# Designing a minibinder against a Rhodococcus HNH protein

The target is an HNH endonuclease signature motif containing protein from Rhodococcus.

Target sequence: GVPLDCGKEARTATVPQRRALAVRDGGCAFPGCGTPSGWCDAHHIVHWGDGGPTDLDNLVLLCGHHHRTMHHTEWRVEIGADRKTVFYPPMSIDPYQQPIGGNSPPTAA

Starting binder sequence: QLYENYDEETVEIVEEMYERYKRKEYDEEFERLVKEAFERMSEQSPYLREKYEYLYRQYENGELTLEEVAEDLYYMFENNYQYAQ

Predicted complex (target, then binder):
Amino acid sequence: GVPLDCGKEARTATVPQRRALAVRDGGCAFPGCGTPSGWCDAHHIVHWGDGGPTDLDNLVLLCGHHHRTMHHTEWRVEIGADRKTVFYPPMSIDPYQQPIGGNSPPTAA
Amino acid sequence: QLYENYDEETVEIVEEMYERYKRKEYDEEFERLVKEAFERMSEQSPYLREKYEYLYRQYENGELTLEEVAEDLYYMFENNYQYAQ
């Protein structure tokens, strides 16, 4: 088929969206990483091919390493309250899968 | 320009590389496609050149496998290329 014929349902995050992600996440959102935002790309929490929208509630900045981590392990990420990222470790790491707040820039005083 | 303007041949190479990646067909043709995709994308991506050089160094140092390079190349591609209407 020609799945991109319409072109109007954008898969690629827009420039304003990427800037908003940089402000929200500050860099790679994976806990403990913090790779600068210029070295990260937008990761769809629900895959675009599975119906995941390209919007800030379904995008998170990840470096290549942690992008691969999310795809090849049972780590989960979601946008929690106040639009902050929250990560859930696989049971092999934490059998209780307690949520871990994603990286974000310090709140301005 | 905030999106990359890869030529049609580059897009075809990247898409075929990724199809083989998804099918886990890591043969000699896959290797050729990954290396060609890397070369073409780095030549056609002035805004991303530093990221490509870092990726290449990781591959040369054995820190990334060929299929991990393919995955990272496609991640960069899908984030920086917008298909024409």
């Amino acid at each position: 088929g020609v799945p991109l014929d319409c072109g109007k349902e954008a898969r690629t995050a827009t420039v304003p969206q990427r800037r908003a992600l940089a402000v929200r996440d500050g860099g790679c959102a994976f806990p403990g990483c913090g790779t600068p935002s210029g070295w990260c790309d937008a990761h769809h929490i629900v895959h675009w091919g599975d119906g995941g929208p390209t919007d800030l509630d379904n995008l998170v900045l990840l470096c290549g390493h942690h992008h691969r981590t999310m795809h090849h392990t049972e780590w989960r990420v979601e946008i929690g309250a106040d639009r902050k990222t929250v990560f859930y470790p696989p049971m092999s790491i934490d059998p209780y899968q307690q949520p871990i707040g994603g990286n974000s820039p310090p709140t301005a005083a | 320009q905030l999106y990359e303007n890869y030529d049609e041949e580059t897009v075809e190479i990247v898409e075929e590389m990724y199809e083989r990646y998804k099918r886990k067909e890591y043969d000699e043709e896959f290797e050729r496609l990954v290396k060609e995709a890397f070369e073409r994308m780095s030549e056609q991506s002035p805004y991303l050149r530093e990221k490509y050089e870092y990726l290449y160094r990781q591959y040369e140092n054995g820190e990334l496998t060929l299929e991990e390079v393919a995955e990272d190349l496609y991640y960069m591609f899908e984030n920086n290329y917008q298909y024409a209407q």

Every structure and every effect on binding described here comes from computation, not from experiment.

## The binder's fourth helix and tail

What happens when the binder takes Asp72Thr and Asn80Gln? Both lie in helix 4, where Asp72 forms a salt bridge with target Arg68 and Asn80 grazes target Thr12 and Asp41. The candidate scores far below the starting design, which remains the template, the best design so far and the base for new mutations. It cannot be placed reliably on the target. Losing the charge pair may contribute, but neither mutation is tested alone.

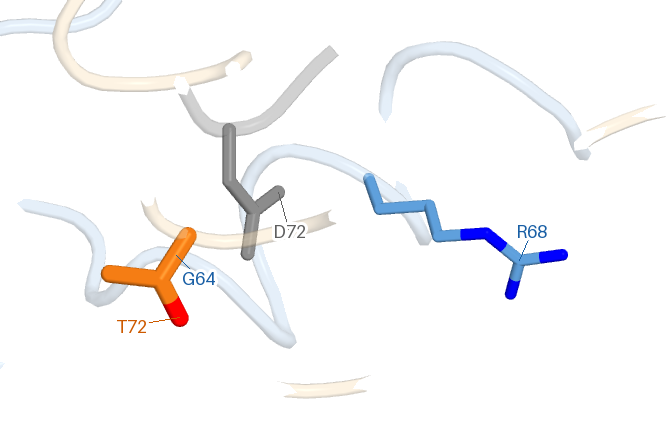
Asp72Thr near target Gly64 and Arg68, with the old side chain gray, the new one orange and target residues blue. Each close-up shows one of several predicted models, with close polar atoms joined by dashes; the text counts only contacts that most of the models share.

How does Gln85Thr fare at the binder's last residue, which only brushes target Cys6? Predicted affinity falls sharply, and no dependable binding mode emerges. So light a contact does not explain the loss.

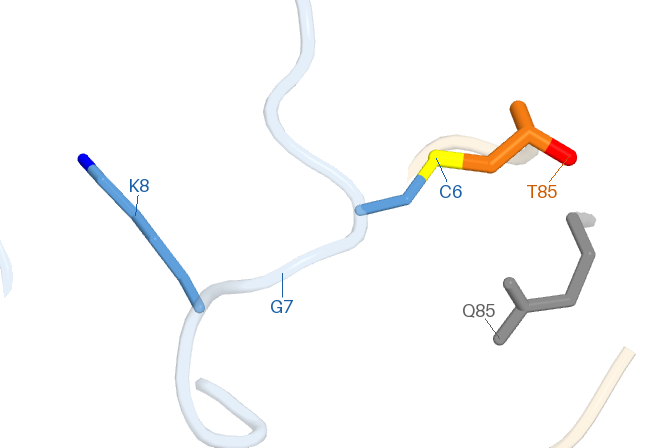
Gln85Thr with target Cys6, Gly7 and Lys8.

What does Tyr75Met do in helix 4? The binder's tyrosine hydrogen-bonds to the backbone of target Asp41 and Leu62 and rests against Asp41, Ala42, Gly64 and His67. The mutation is computed to be highly unfavorable, leaving the complex uncertain. Methionine has neither the ring nor the hydroxyl, and this site probably uses both.

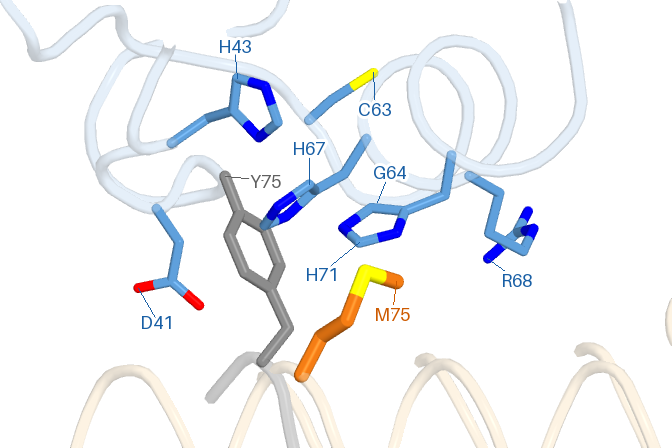
Tyr75Met among target Asp41, His43, Gly64 and His67.

And Met76His, at the next binder position, which makes only faint contact with target Asp41? The score is essentially unchanged, so the template stays. His76 leans on Asp41 and hydrogen-bonds to it, binder Asn80 also bonds to it, and binder Asp72 meets target Gly64. Extra contacts need not bring a net gain.

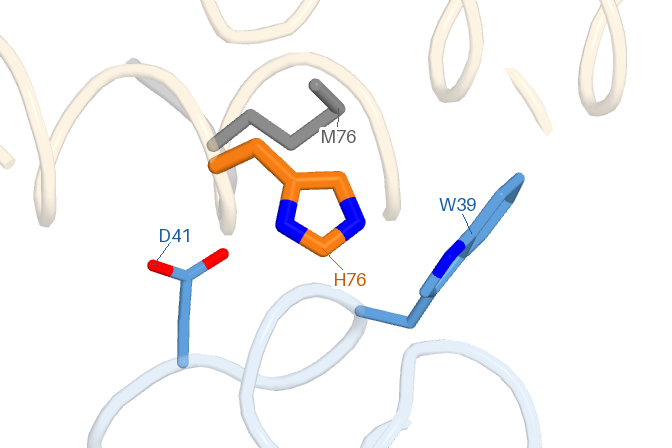
Met76His beside target Trp39 and Asp41.

## Around target Trp39, Asp41 and Arg11

What follows from Lys51Phe with Asp72Gln? Binder Lys51, in helix 3, lies against target Trp39 and pairs with Asp41, while binder Asp72 pairs with target Arg68. This candidate is far inferior by the score and has no trustworthy placement. Removing the charges of both salt bridges is a plausible cause.

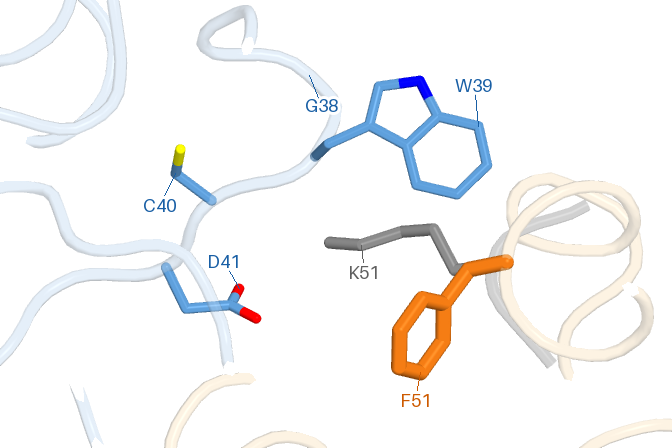
Lys51Phe, laid onto the earlier design's pose, near target Trp39 and Asp41.

What about Lys51Arg with Ala84Pro? The first replaces the same lysine at target Trp39 and Asp41, and the second a tail residue with no lasting target contact. Predicted affinity rises, and this candidate becomes the template. Arg51 keeps both of lysine's contacts, while binder Glu71, Tyr74 and Asn80 gain hydrogen bonds to target His71, Arg11 and Asp41, respectively. Arginine's flat, charged end may suit a tryptophan beside an acid, and proline may steady the tail, but their shares are unknown.

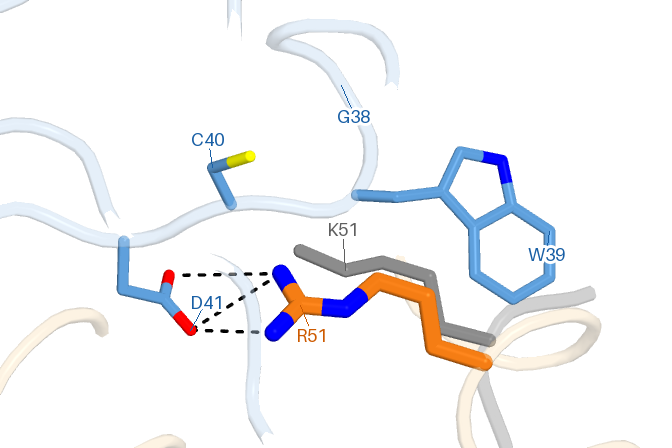
Lys51Arg beside target Trp39 and Asp41.

How does the reversal Arg51Lys combine with Tyr83Leu? Binder Arg51 engages target Trp39 and Asp41, and Tyr83 in the tail rests on target Arg11. The modelled interaction gets weaker. Lys51 retains the same partners, but Leu83 makes no stable contact, and the bond from binder Glu71 to target His71 disappears. Either mutation could be responsible.

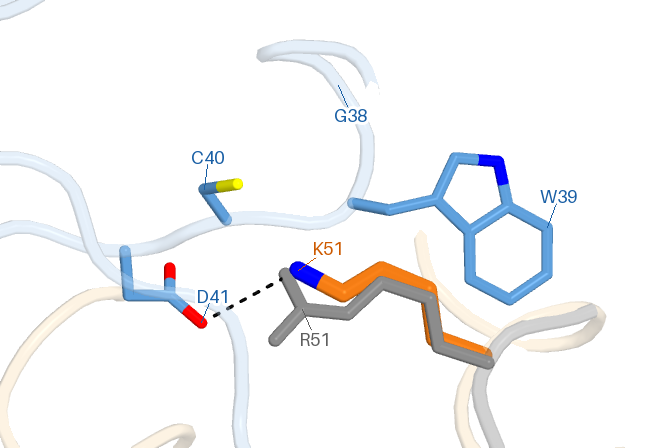
Arg51Lys beside target Trp39 and Asp41.

What if the binder's tail turns acidic through Tyr83Glu and Pro84Asp? Of the old residues, only Tyr83 holds a target contact, with Arg11. The candidate scores level with the template and is not kept. Neither acid settles on the target, and binder Glu71 again loses its bond to target His71. That tolerance hints that Arg51 matters more than the tail in the preceding candidates.

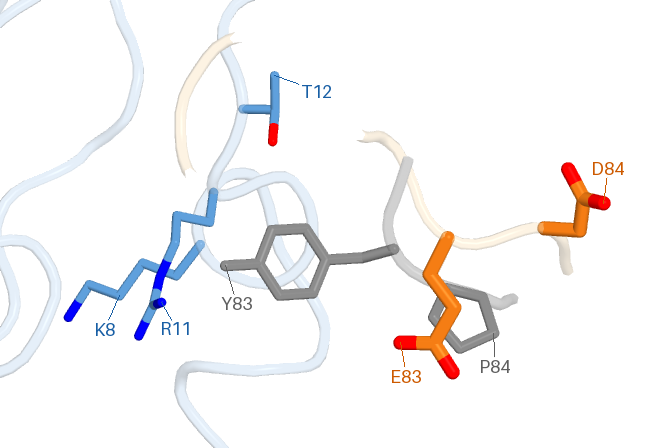
Tyr83Glu and Pro84Asp with target Lys8, Arg11 and Thr12.

## The binder's first and fourth helices

What is the effect of Tyr18Thr, at a helix 1 position with no persistent target contact? Predicted affinity falls steeply. Thr18 also stays clear of the target, yet helix 4 loses hydrogen bonds: Glu71 to target His71, Tyr74 to target Arg11, and Tyr75 to the backbone of target Asp41. Tyr75 now touches target His71. The large ring at position 18 may help hold the binding helix in place.

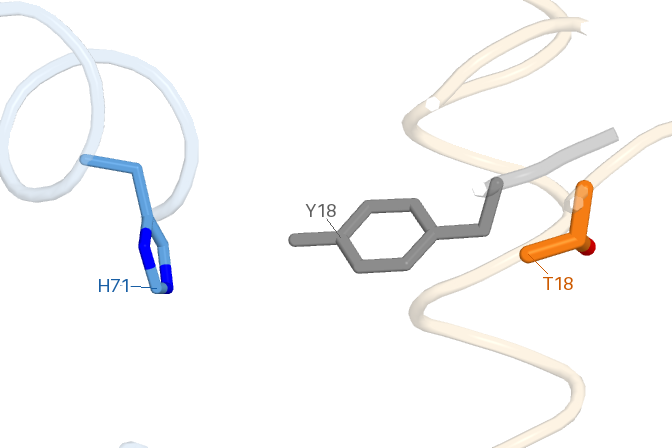
Tyr18Thr with target His71.

Where does Asn80His lead, given that the binder's asparagine hydrogen-bonds to target Asp41? The candidate is superior by the score and becomes the template. His80 preserves that bond, although binder Tyr3 and Glu71 lose hydrogen bonds to target Ala13 and His71, and Tyr83 leaves target Arg11. Histidine may fit better beside the acid, but the contacts do not account for the gain.

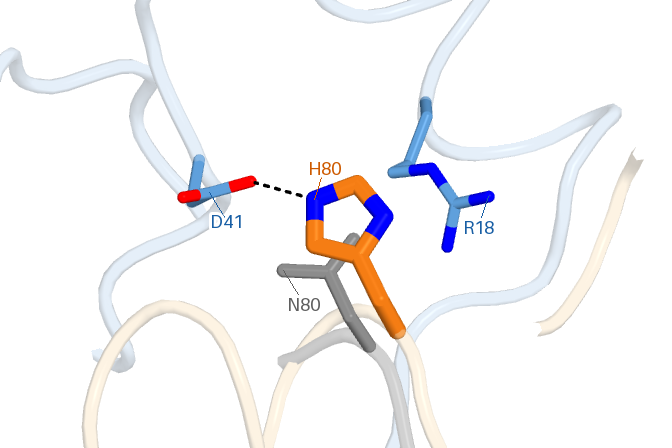
Asn80His near target Arg18 and Asp41.

Does Glu68Asp matter, shortening a helix 4 acid that lies against target Arg68? Predicted affinity holds steady, and the template keeps Glu68. Aspartate still reaches the arginine, and the bonds from binder Tyr3 to target Ala13 and binder Glu71 to target His71 return. Either length of acid seems acceptable here.

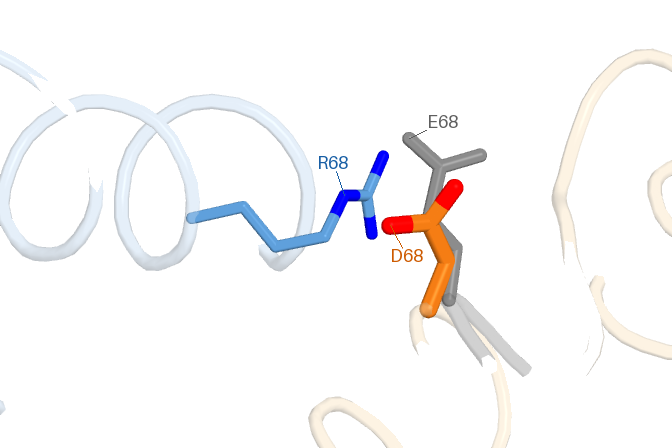
Glu68Asp beside target Arg68.

What if Glu12Arg accompanies Glu68Asp? Binder Glu12, in helix 1, has no regular target partner, while Glu68 touches target Arg68. There is again no clear change in score, and neither mutation is kept. Arg12 stays off the target and Asp68 maintains its contact. Binder Arg51 comes close to the similarly charged target Arg18, and binder Asn79 bonds to Arg18 through its side chain in place of its backbone. Position 12 appears to tolerate charge reversal.

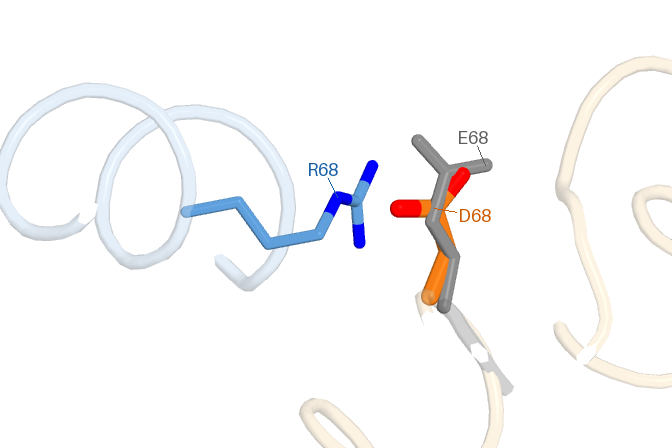
Glu68Asp in the double mutant, with target Arg68.

How do Tyr3Asn and Asp72Glu fare together? Tyr3, in the binder's opening loop, skims target residues Thr12 to Val15 and Arg18, while Asp72 nestles against target Arg68 in a salt bridge. The modelled interaction gets much weaker. Asn3 only grazes Val15. Glu72 keeps the bridge and touches target Gly64, which binder Tyr75 no longer contacts. The longer acid may crowd Tyr75, though losing the ring at position 3 could also matter.

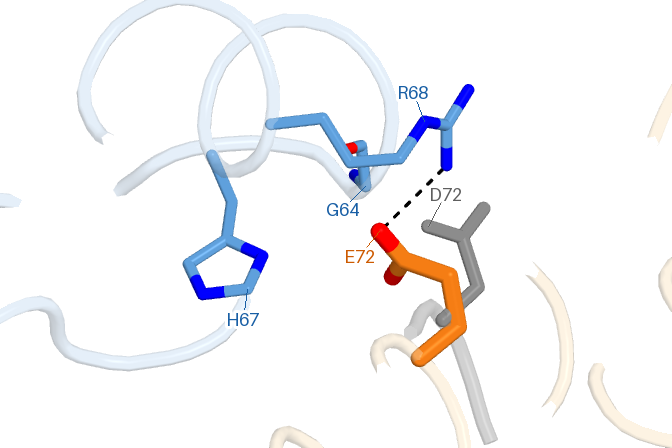
Asp72Glu with target Gly64, His67 and Arg68.

What comes of Arg51Lys with Tyr75Trp? Binder Arg51 contacts target Trp39 and Asp41. Tyr75 bonds to the backbone of target Asp41 and Leu62 and also lies against Gly64 and His67. The pair is computed to be strongly unfavorable. Lys51 keeps arginine's partners, while Trp75 spreads across target Asp41 to His43, Leu62 to Gly64, and His67, trading tyrosine's hydrogen bonds for one to the Ala42 backbone. Broader coverage may not replace those bonds, although Arg51Lys could share in the loss.

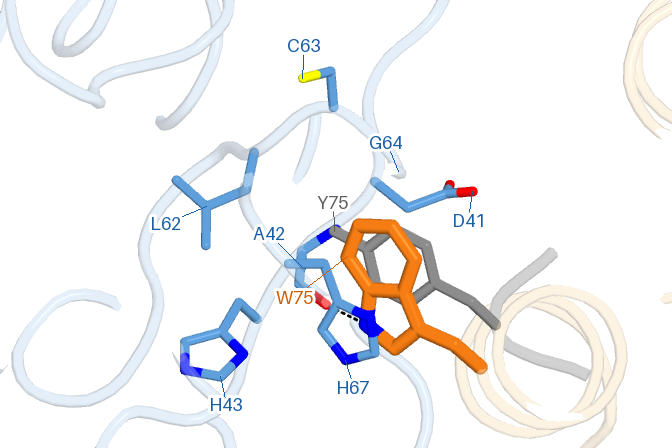
Tyr75Trp among target Asp41, Ala42, His43, Leu62, Gly64 and His67.

## The target surface from Arg11 to Arg18, and its neighbors

What do Glu4Val and Phe38Leu do? They sit in the binder's opening loop and helix 2, and neither old residue keeps in touch with the target. The candidate scores above the template and replaces it. The new side chains also lack steady contacts, but binder Leu2 now reaches target Arg18, Tyr3 bonds to the backbone of target Ala13, and Asn79 bonds to Arg18. An indirect adjustment of the loop or fold is plausible, from either mutation.

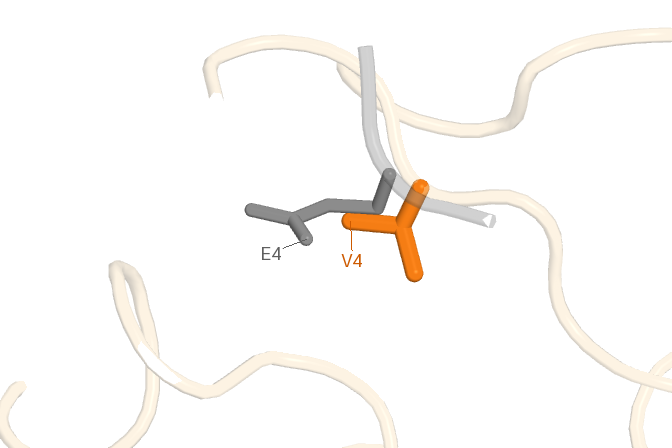
Glu4Val, with no target residue near enough to be drawn.

How does the binder respond to Glu78Val in helix 4? The glutamate lies along target Arg11 in a salt bridge, and its backbone bonds to target Thr12. Predicted affinity is about the same, so Glu78 stays. Valine loses the bridge but keeps the other contacts, suggesting that the negative charge is dispensable.

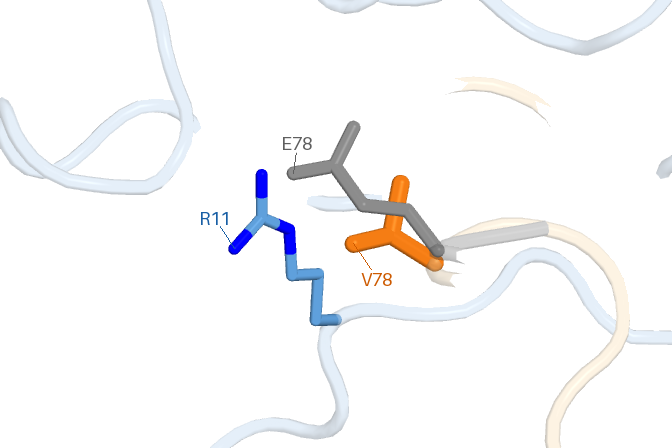
Glu78Val beside target Arg11.

What results from Arg51Tyr with Tyr75Leu? Binder Arg51 engages target Trp39 and Asp41 near Arg18, and Tyr75 bonds to the target backbone while touching Asp41, His43, Gly64 and His67. The candidate scores far below the template, with no credible docked arrangement. Losing both a salt bridge and the hydroxyl at position 75 is a likely reason.

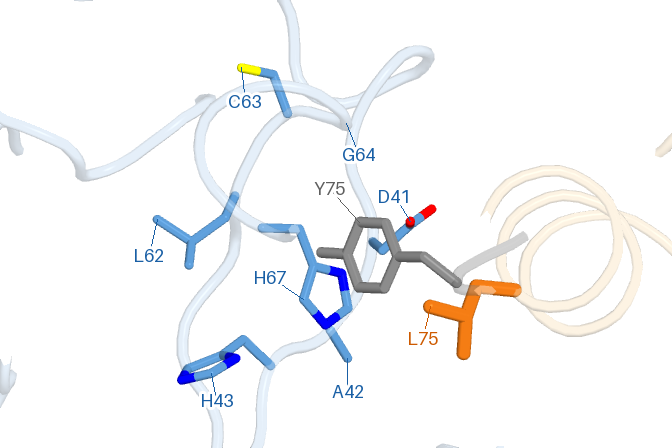
Tyr75Leu among target Asp41, His43, Leu62, Gly64 and His67.

What happens when Leu2Phe and Asn79His add rings to the binder? Leu2 rests on target Val15 and Arg18. Asn79, in helix 4, touches target Asp41 and bonds to Arg18 and the Ala42 backbone. Predicted affinity falls. Phe2 keeps leucine's partners, and His79 contacts Asp41 and Ala42, retaining the backbone bond but not the one to Arg18. That loss may be the cost, though the bulkier Phe2 cannot be excluded.

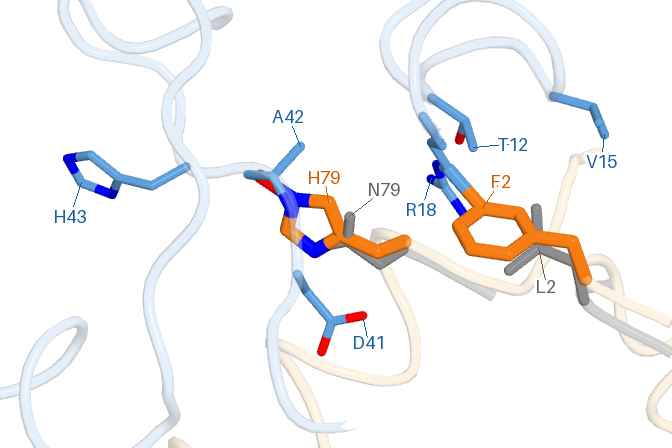
Asn79His and Leu2Phe with target Val15, Arg18, Asp41 and Ala42.

How do Arg51Gln and Glu78Lys act together? Binder Arg51 lies on target Trp39 and pairs with Asp41, while Glu78 pairs with target Arg11 and bonds to Thr12. The modelled interaction gets far weaker, and the binder's position is unresolved. Since valine is tolerated at 78, losing that acid is an unlikely explanation by itself. The missing charge at 51, or repulsion between Lys78 and target Arg11, fits better.

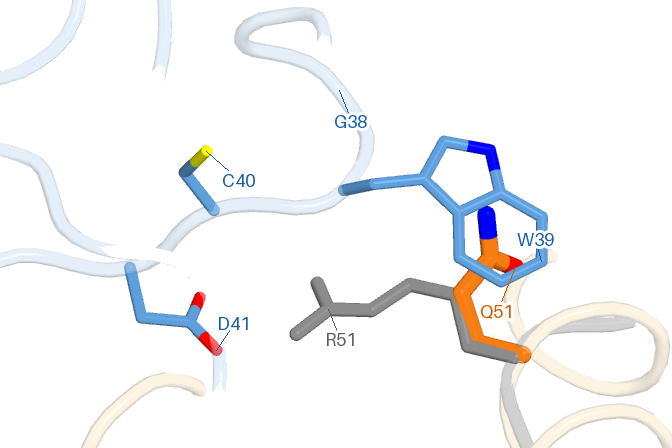
Arg51Gln, laid onto the earlier design's pose, near target Trp39 and Asp41.

## The whole interface

The best design carries Glu4Val, Phe38Leu, Lys51Arg, Asn80His and Ala84Pro. It scores far above the start, and its interface is predicted with confidence.

Final binder sequence: QLYVNYDEETVEIVEEMYERYKRKEYDEEFERLVKEALERMSEQSPYLRERYEYLYRQYENGELTLEEVAEDLYYMFENHYQYPQ

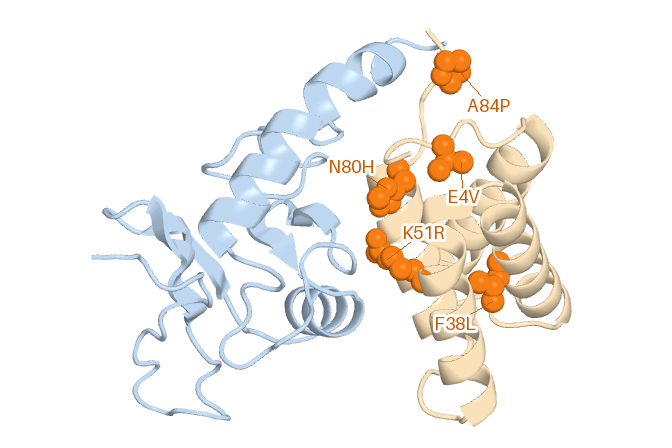
The final complex, with the target pale blue, the binder pale orange and side chains that differ from the start as orange spheres.

The predictions favor an interface built on binder helix 4, with tyrosine at 75 bonding to the backbone of target Asp41 and Leu62. Around it, they favor aspartate at 72 for target Arg68, histidine at 80 for target Asp41, and asparagine at 79 for target Arg18 and Ala42. From helix 3, a positive residue at 51, preferably arginine, pairs with Asp41 and joins binder Glu50 and Tyr54 against target Trp39. The preferences at 51, 72 and 79 rest on paired mutations and are less certain. Binder Leu2 and Tyr3 cover the target around Thr12 to Arg18, while position 68 accepts either acid and 78 accepts valine.

The predictions argue against replacing Tyr75, neutralizing 51 or 72, lengthening Asp72, and possibly placing a positive charge opposite target Arg11. They also favor keeping binder Tyr18 and Gln85, since a position with little or no target contact is not necessarily free to change.